Researcher: The target is a TetR/AcrR family transcriptional regulator C-terminal domain-containing protein from Burkholderiaceae.

Target sequence: MTRQNPFRSILLASRRFNTDFAFALYEQVLAAFAELGLSAKESAFWFRLIGGYVCGAGMAEVASREQVADATTLLLEHAPERIAYPHVRAIAPHLAVERLEANFELSLDVLFGALAAQVAARQAGD

Starting minibinder: MSLKEKLERYANYLIFSQYVVKGGKRQLKEVFGKAGLKNKEEKRKMYEETIKELDELIEELEEELEEVLSA

Predicted starting complex, target first:
């Protein structure tokens, strides 16, 4: 009996999220920005800002998966005196991998709140 | 590259892809949630269908990730 081949799974995932799909998704997002009334220049700014954060969040989760215990332990162990890095020490418990998804959603709420405020301000100023 | 290294890279790709798709989904939802497109029936339907497809992709990526991590 043949076990499910992990390489077949990789091939299927690659075909679902590939360059063509990525550009189709970007086109939909940019069309949505145009529907909000953003110029091409404004859309490029928001696309890069949100895209930069999204990529950074994804990279942070990938990095933390191999070092989740080490990252938290490293921060606590390499700052043993309370005085050396008190602000780093204070946030270390809140950097746990379990909070990454919730922080991602909260961060997007902040970014889209700012975007919505910009759109509302220009509409009100007319 | 070893099989273990290939699987780790694939898991990282799946994780990263989920973030990109979730970010795209959120950007689209803002158009009809906060930009006042709720009353444009044809556009609303198009975006809702796109969001449904993105939700299905997120589920597929999560299922595939579970398979990779349990291997």
């Amino acid at each position: 009996m043949t076990r499910q081949n992990p390489f077949r799974s990789i091939l299927l995932a690659s075909r679902r999220f590939n360059t063509d799909f990525a550009f189709a998704l970007y086109e939909q997002v940019l069309a949505a920005f145009a529907e909000l009334g953003l110029s091409a220049k404004e859309s490029a700014f928001w696309f890069r800002l949100i895209g930069g954060y999204v990529c950074g969040a994804g990279m942070a989760e990938v990095a933390s998966r191999e070092q989740v215990a080490d990252a938290t332990t490293l921060l606590l162990e390499h700052a043993p005196e309370r005085i050396a890095y008190p602000h780093v020490r204070a946030i270390a418990p809140h950097l746990a991998v379990e909070r990454l998804e919730a922080n991602f959603e909260l961060s997007l709420d902040v970014l889209f709140g700012a975007l919505a405020a910009q759109v509302a301000a220009r509409q009100a100023g007319d | 590259m070893s099989l273990k290294e290939k699987l780790e890279r694939y898991a990282n790709y799946l994780i990263f892809s989920q973030y990109v798709v979730k970010g795209g989904k959120r950007q689209l939802k803002e158009v009809f949630g906060k930009a006042g497109l709720k009353n444009k029936e044809e556009k609303r339907k198009m975006y809702e269908e796109t969001i449904k497809e993105l939700d299905e992709l997120i589920e597929e990526l999560e299922e595939e990730l579970e398979e990779v991590l349990s291997a």

Modeller: All structures and changes in binding discussed here are predictions, not measurements.

Researcher: In the first trial, does the binder hold on any differently with R26V and E64N?

Modeller: Yes, it is predicted to lose much of its hold, with no reliable pose. R26, in the binder's first helix, formed salt bridges with target E105 and D109 and lay against L108 and F112. Valine lacks that charge and reach, the likelier cause, since binder E64 had no steady contact.

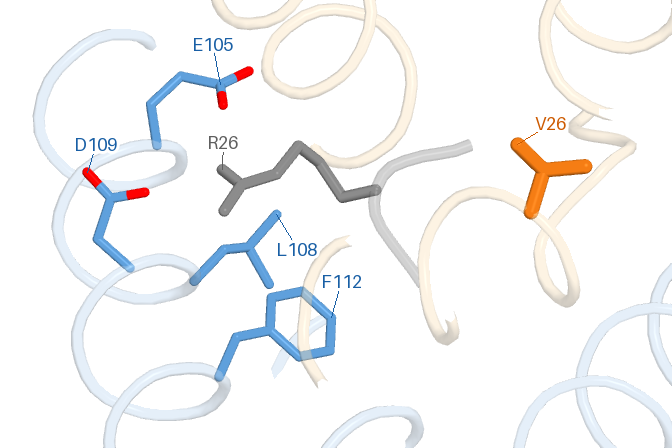
R26V on the earlier pose near target E105, L108, D109 and F112, with the old side chain gray, the new orange and target residues blue. In every panel, a dashed line is a polar contact in that particular model; the text goes by what most predictions agree on, which may be fewer bonds.

Researcher: In which direction do R26L, L37V and A71R push binding?

Modeller: Sharply downward in the prediction, again without a dependable pose. Leucine is longer than valine but equally unable to pair with the target's acids. The binder's loop residue L37, which touched target E35, also shortens; its terminal A71 had no regular partner.

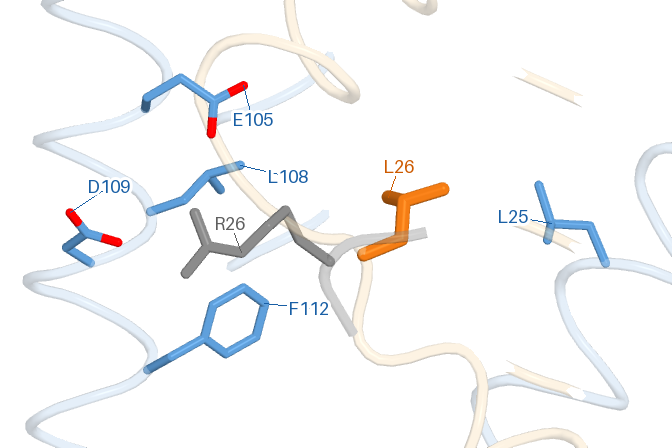
R26L on the earlier pose near target E105, D109 and F112.

Researcher: Is the L7Y, E67R variant a stronger binder?

Modeller: Yes, it is predicted to be stronger and becomes the current lead. Neither position had a steady contact. Now Y7, early in the first helix, rests against target P6, and R67, late in the second, grazes target R3. Aromatic rings stack well on proline, which may help, but the pose also shifts, bringing binder Y10 to target P6 and binder Y13 to target I10.

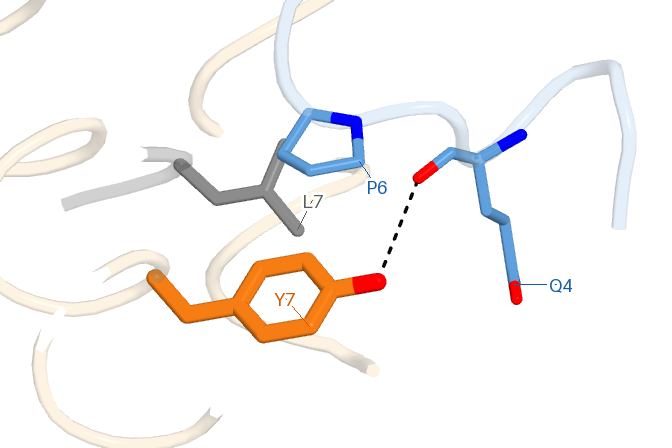
L7Y with target Q4 and P6.

Researcher: Do F16V, K22I and L57V change that lead's hold?

Modeller: Yes, the predicted hold is far weaker and the pose uncertain. In the first helix, F16 covered target C55, G58 and M59, and K22 paired with target E101. In the second, L57 met target A13, R16 and F17. Lost bulk and lost charge could both contribute.

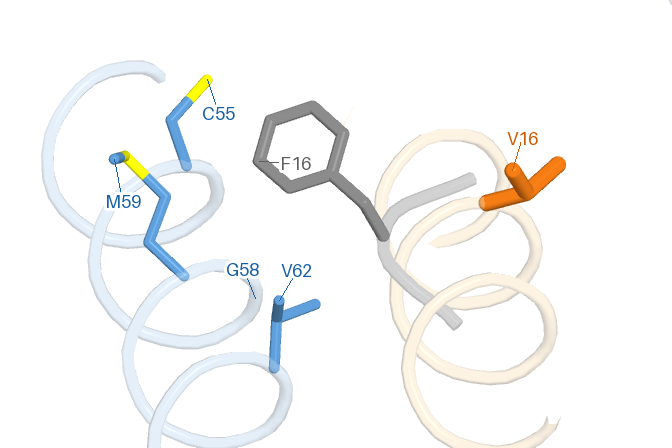
F16V on the earlier pose near target C55, G58 and M59.

Researcher: Which way do I15V and Q27L move binding?

Modeller: Far downward, as modelled, with no trustworthy pose. Both sit in the first helix, where I15 touched target E61, V62 and R65, and Q27 reached target V29, I50 and F112. Leucine would seem to suit those greasy neighbours, so the contacts leave this unexplained.

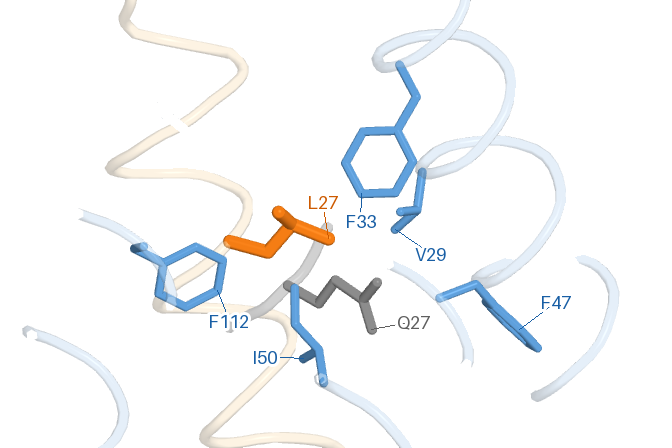
Q27L with target V29, I50 and F112.

Researcher: Does the F16Y, E53D variant bind more strongly?

Modeller: No, it is predicted to be much weaker. In a shifted pose, Y16 keeps target G58 and M59 but trades C55 for V62, perhaps because its hydroxyl fits poorly on that nonpolar patch. In the second helix, the shorter D53 gives up E53's salt bridge to target R16 and its contact with F21, touching target N5 instead.

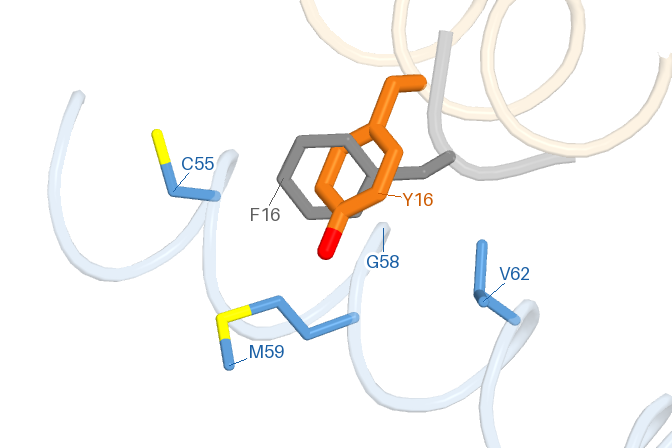
F16Y with target C55, G58, M59 and V62.

Researcher: If we swap in Y47W and R67I, is the hold any different?

Modeller: Yes, it loosens in the prediction. Second-helix Y47 had a backbone hydrogen bond with target Q28, whereas the bulkier tryptophan lies against target A31 and A32. I67 makes no lasting contact. The pose shifts, and binder Y7 and Y10 leave target P6, which may be part of the cost.

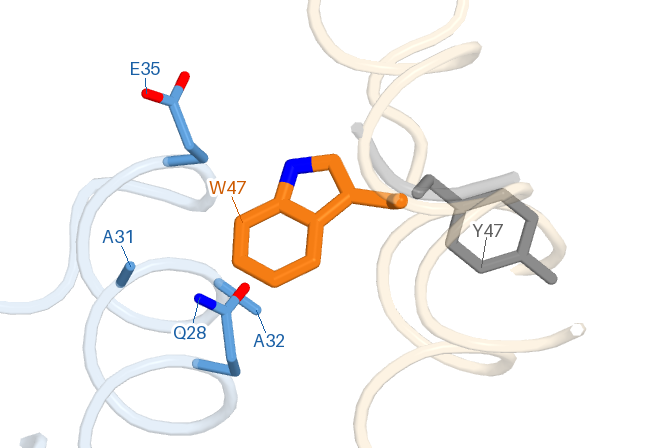
Y47W near target Q28, A31 and A32, with the old binder laid onto the new pose.

Researcher: Where do E30K and K34F send binding?

Modeller: Steeply downward, by prediction. Late in the first helix, K30 keeps target F112 and adds a salt bridge to D109, while F34 extends from target L36 to L115, A116 and V119. But the pose moves, and the binder loses target P6. Gains at one end may come at the other's expense.

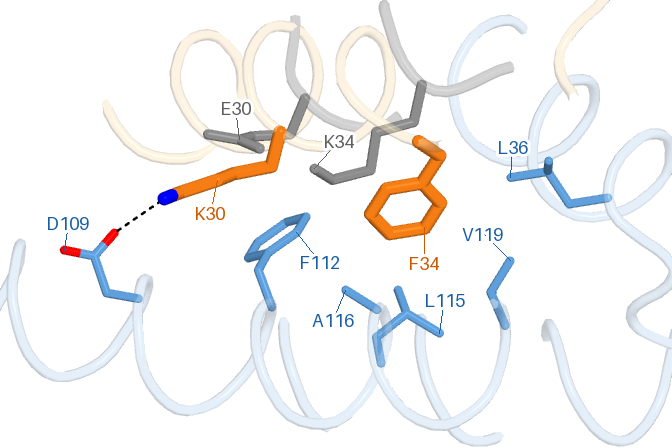
K34F and E30K with target L36, D109, F112 and L115.

Researcher: Is the I15V, G24S, M46R variant stronger?

Modeller: Yes, it is predicted to be stronger and is now the current lead, keeping Y7 and R67. V15 releases target V62 but retains E61 and R65. Midway along the first helix, G24 only brushed target L25, while serine meets both L25 and F17. Second-helix R46 touches target Q28, as methionine did. Serine may fill a small gap, though no mutation is isolated. Valine at 15 is evidently acceptable in this company.

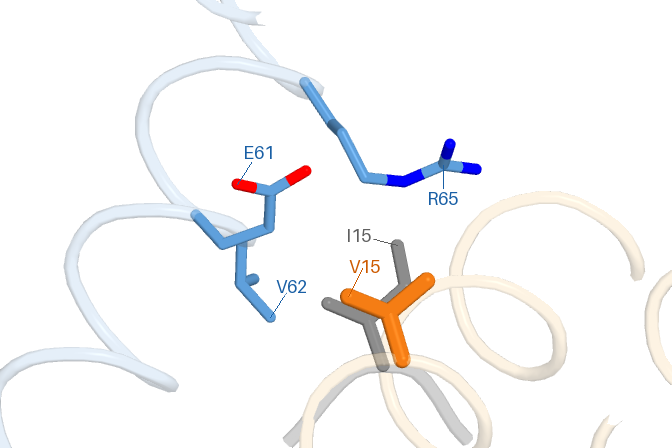
I15V with target E61, V62 and R65.

Researcher: Does the binder grip differently with E8Q, S17N and Q27L?

Modeller: Yes, its predicted grip is far weaker. First-helix positions 8 and 17 have no steady partner before or after. L27 keeps glutamine's neighbours and adds target F33, but binder S24 loses target F17 and binder V31 loses target V29. Q27L has now appeared in two large drops, so its branched shape may disturb the fit.

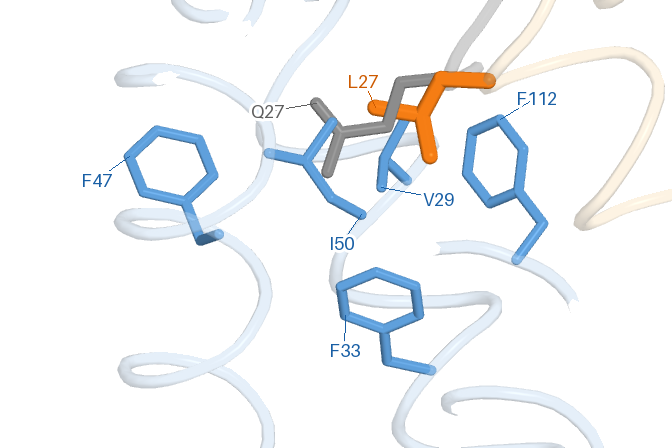
Q27L with target V29, F33, I50 and F112.

Researcher: In which direction do Y10G and L61F push binding?

Modeller: Downward, in the prediction. First-helix Y10 lay against target F7 and I10 and hydrogen-bonded to the I10 backbone. Glycine, with no side chain, only skims I10 and can loosen a helix. Second-helix F61 meets target A13 more fully than leucine did, apparently without compensating.

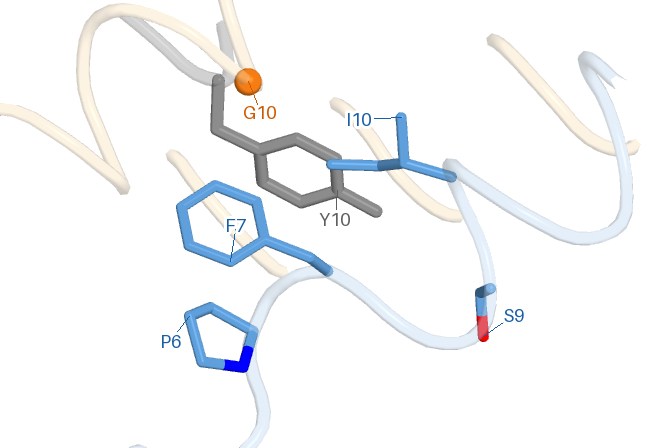
Y10G with target F7 and I10.

Researcher: Do K22R and E56K make a stronger binder?

Modeller: No, it is expected to bind about as well, so the current lead stays. R22 preserves the salt bridge to target E101. Second-helix K56 replaces a salt bridge to target R16 with a nearby like charge, though it still touches R16. That pairing seems dispensable.

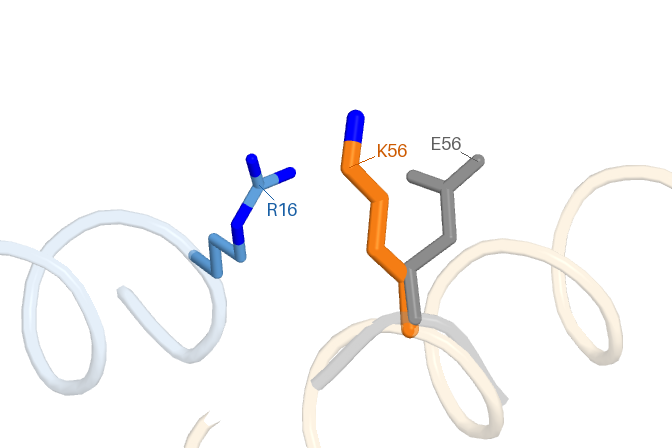
E56K with target R16.

Researcher: Does swapping in L28W and K40N alter the hold?

Modeller: Yes, the modelled hold drops greatly. First-helix W28 touches target Q28 and V29, as leucine did, and loop residue 40 loses only a faint contact with target E35. Nearby, binder K34, L37 and Y47 lose contacts with target L36, A32 and Q28, respectively. Tryptophan's bulk may wedge the surfaces apart.

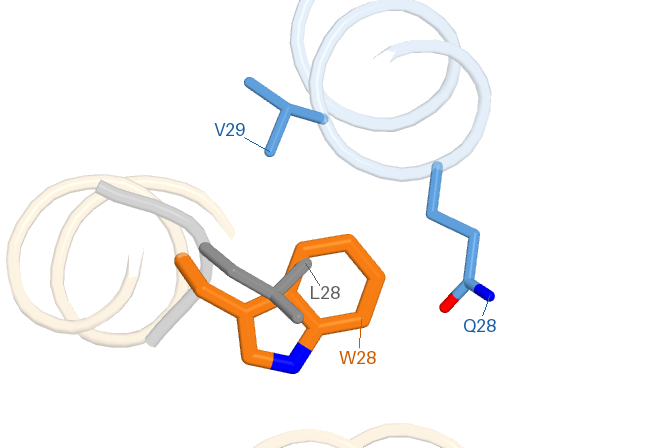
L28W with target Q28 and V29.

Researcher: Which way do K6N and Y10F move binding?

Modeller: Nowhere; predicted binding stays put, and neither is kept. Near the binder's N-terminus, N6 still touches target F7. F10 retains target F7 and I10 without the hydrogen bond, suggesting the ring matters more than the hydroxyl.

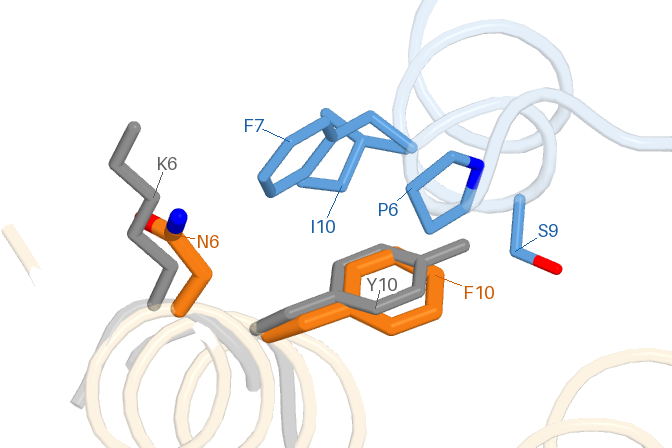
Y10F and K6N with target F7 and I10.

Researcher: Is the V31F, K34F, E53F variant stronger?

Modeller: No, it is predicted to be far weaker. First-helix F31 meets the same target residues as valine, V29, A32 and F33, while F34 again reaches beyond target L36 to L115 and A116. F53 loses the salt bridge to target R16 and hardly reaches F21. Crowding, the lost charge or both could be responsible.

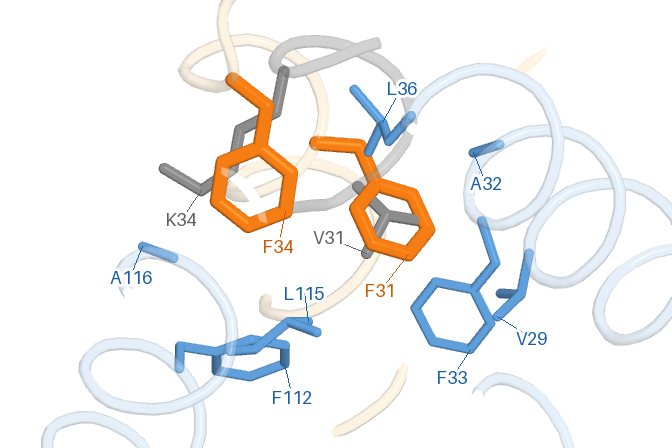
V31F and K34F with target V29, A32, F33, L36 and L115.

Researcher: Does the hold change with K6M, Y10R and G36S?

Modeller: Yes, it is computed to weaken greatly. Positions 6 and 10 both let go of target F7, and 10 also leaves target I10. Loop position 36 has no steady contact either way. This fits a preference for a ring at 10, though the other mutations may contribute.

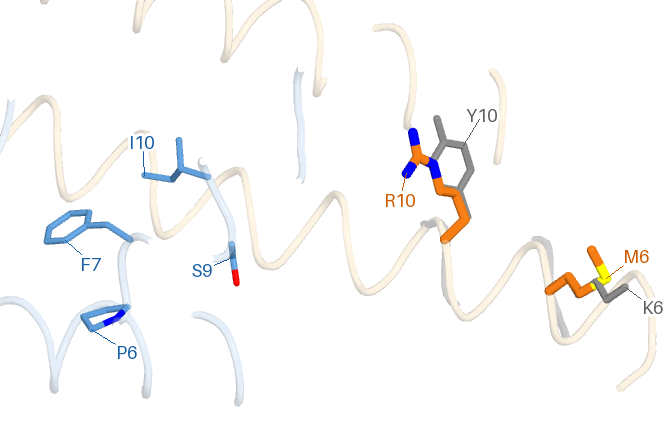
Y10R and K6M with target F7 and I10.

Researcher: Where do R26E, Q27M and E30D push binding?

Modeller: Far downward in the prediction, with no reliable pose. All three original residues touched target F112. Glutamate at 26 would also bring negative charge toward target E105 and D109, plausibly replacing attraction with repulsion.

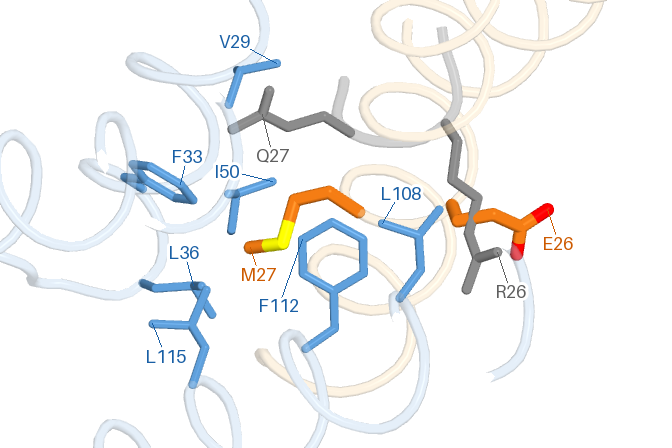
Q27M and R26E with target V29, I50, L108 and F112.

Researcher: Do N12W, S24M and R67H give a stronger binder?

Modeller: No, a much weaker one is predicted, and its placement is uncertain. First-helix N12 touched target V62 and hydrogen-bonded to R65 and E66, which tryptophan is unlikely to reproduce. Methionine may overfill the space S24 occupied beside target F17 and L25. Binder R67 only grazed target S9.

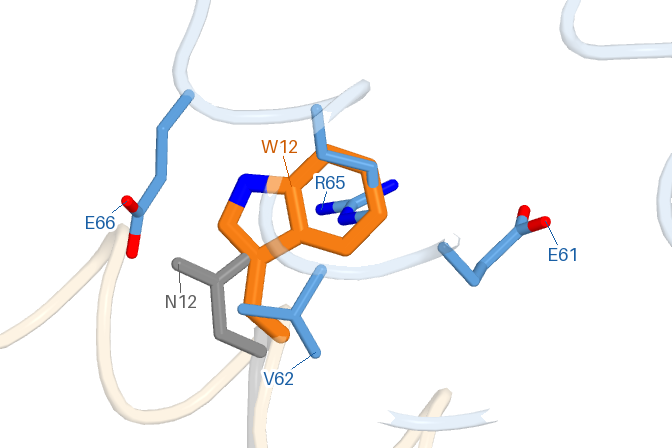
N12W on the earlier pose near target V62, R65 and E66.

Researcher: With Y19N, E30Q and L54I, does the binder hold on differently?

Modeller: Yes, it is predicted to lose much of its hold, and no convincing pose emerges. First-helix Y19 covered target A57, G58 and F104 and hydrogen-bonded to E61, a span too long for asparagine. The subtler mutations may matter too, since E30 touched target F112 and second-helix L54 met target F17, F21 and L25.

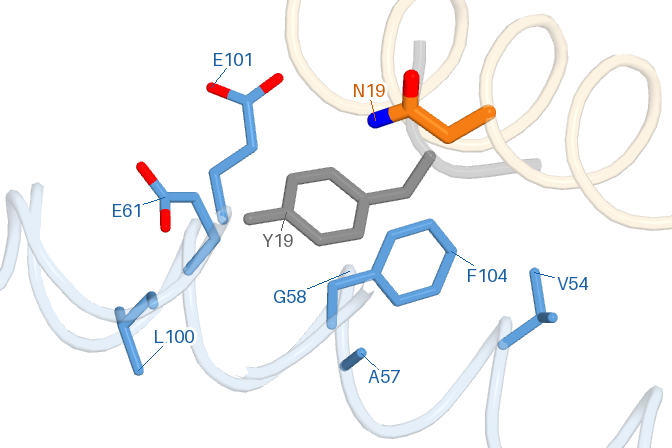
Y19N on the earlier pose near target A57, G58, E61 and F104.

Researcher: Which design is best overall?

Modeller: The one carrying L7Y, I15V, G24S, M46R and E67R. It is predicted to bind far better than the start, with a confidently modelled interface.

Final sequence: MSLKEKYERYANYLVFSQYVVKGSKRQLKEVFGKAGLKNKEEKRKRYEETIKELDELIEELEEELERVLSA

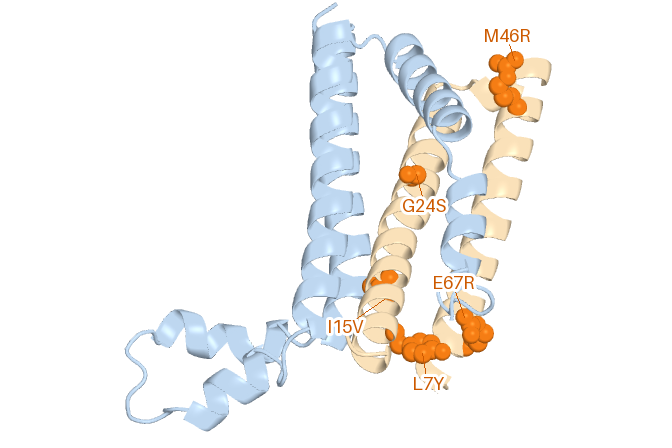
The final complex, with the target pale blue, the binder pale orange and side chains that differ from the start as orange spheres.

Researcher: What does this target want from a binder?

Modeller: With the caution that mutations came in groups, the predictions favor a first helix carrying aromatic rings at 7 and 10 for target P6, F7 and I10, and F16 and Y19 over the surface around target G58. They favor arginine at 26 for target E105 and D109, a positive residue at 22 for target E101, and asparagine at 12 for target R65 and E66. Toward the target's stretch from F17 to F33, they favor small serine at 24, glutamine at 27 and moderate hydrophobic side chains at 28 and 31. The second helix supports this with Y47 at target Q28, E53 at target R16, and leucines 54 and 57 at target F17.

They argue against removing the charge at 26, losing the rings at 10, 16 or 19, using leucine at 27, or putting large aromatics at 12, 28, 31 or 34. Extra local contact often accompanies weaker predicted binding when the rest of the interface slips.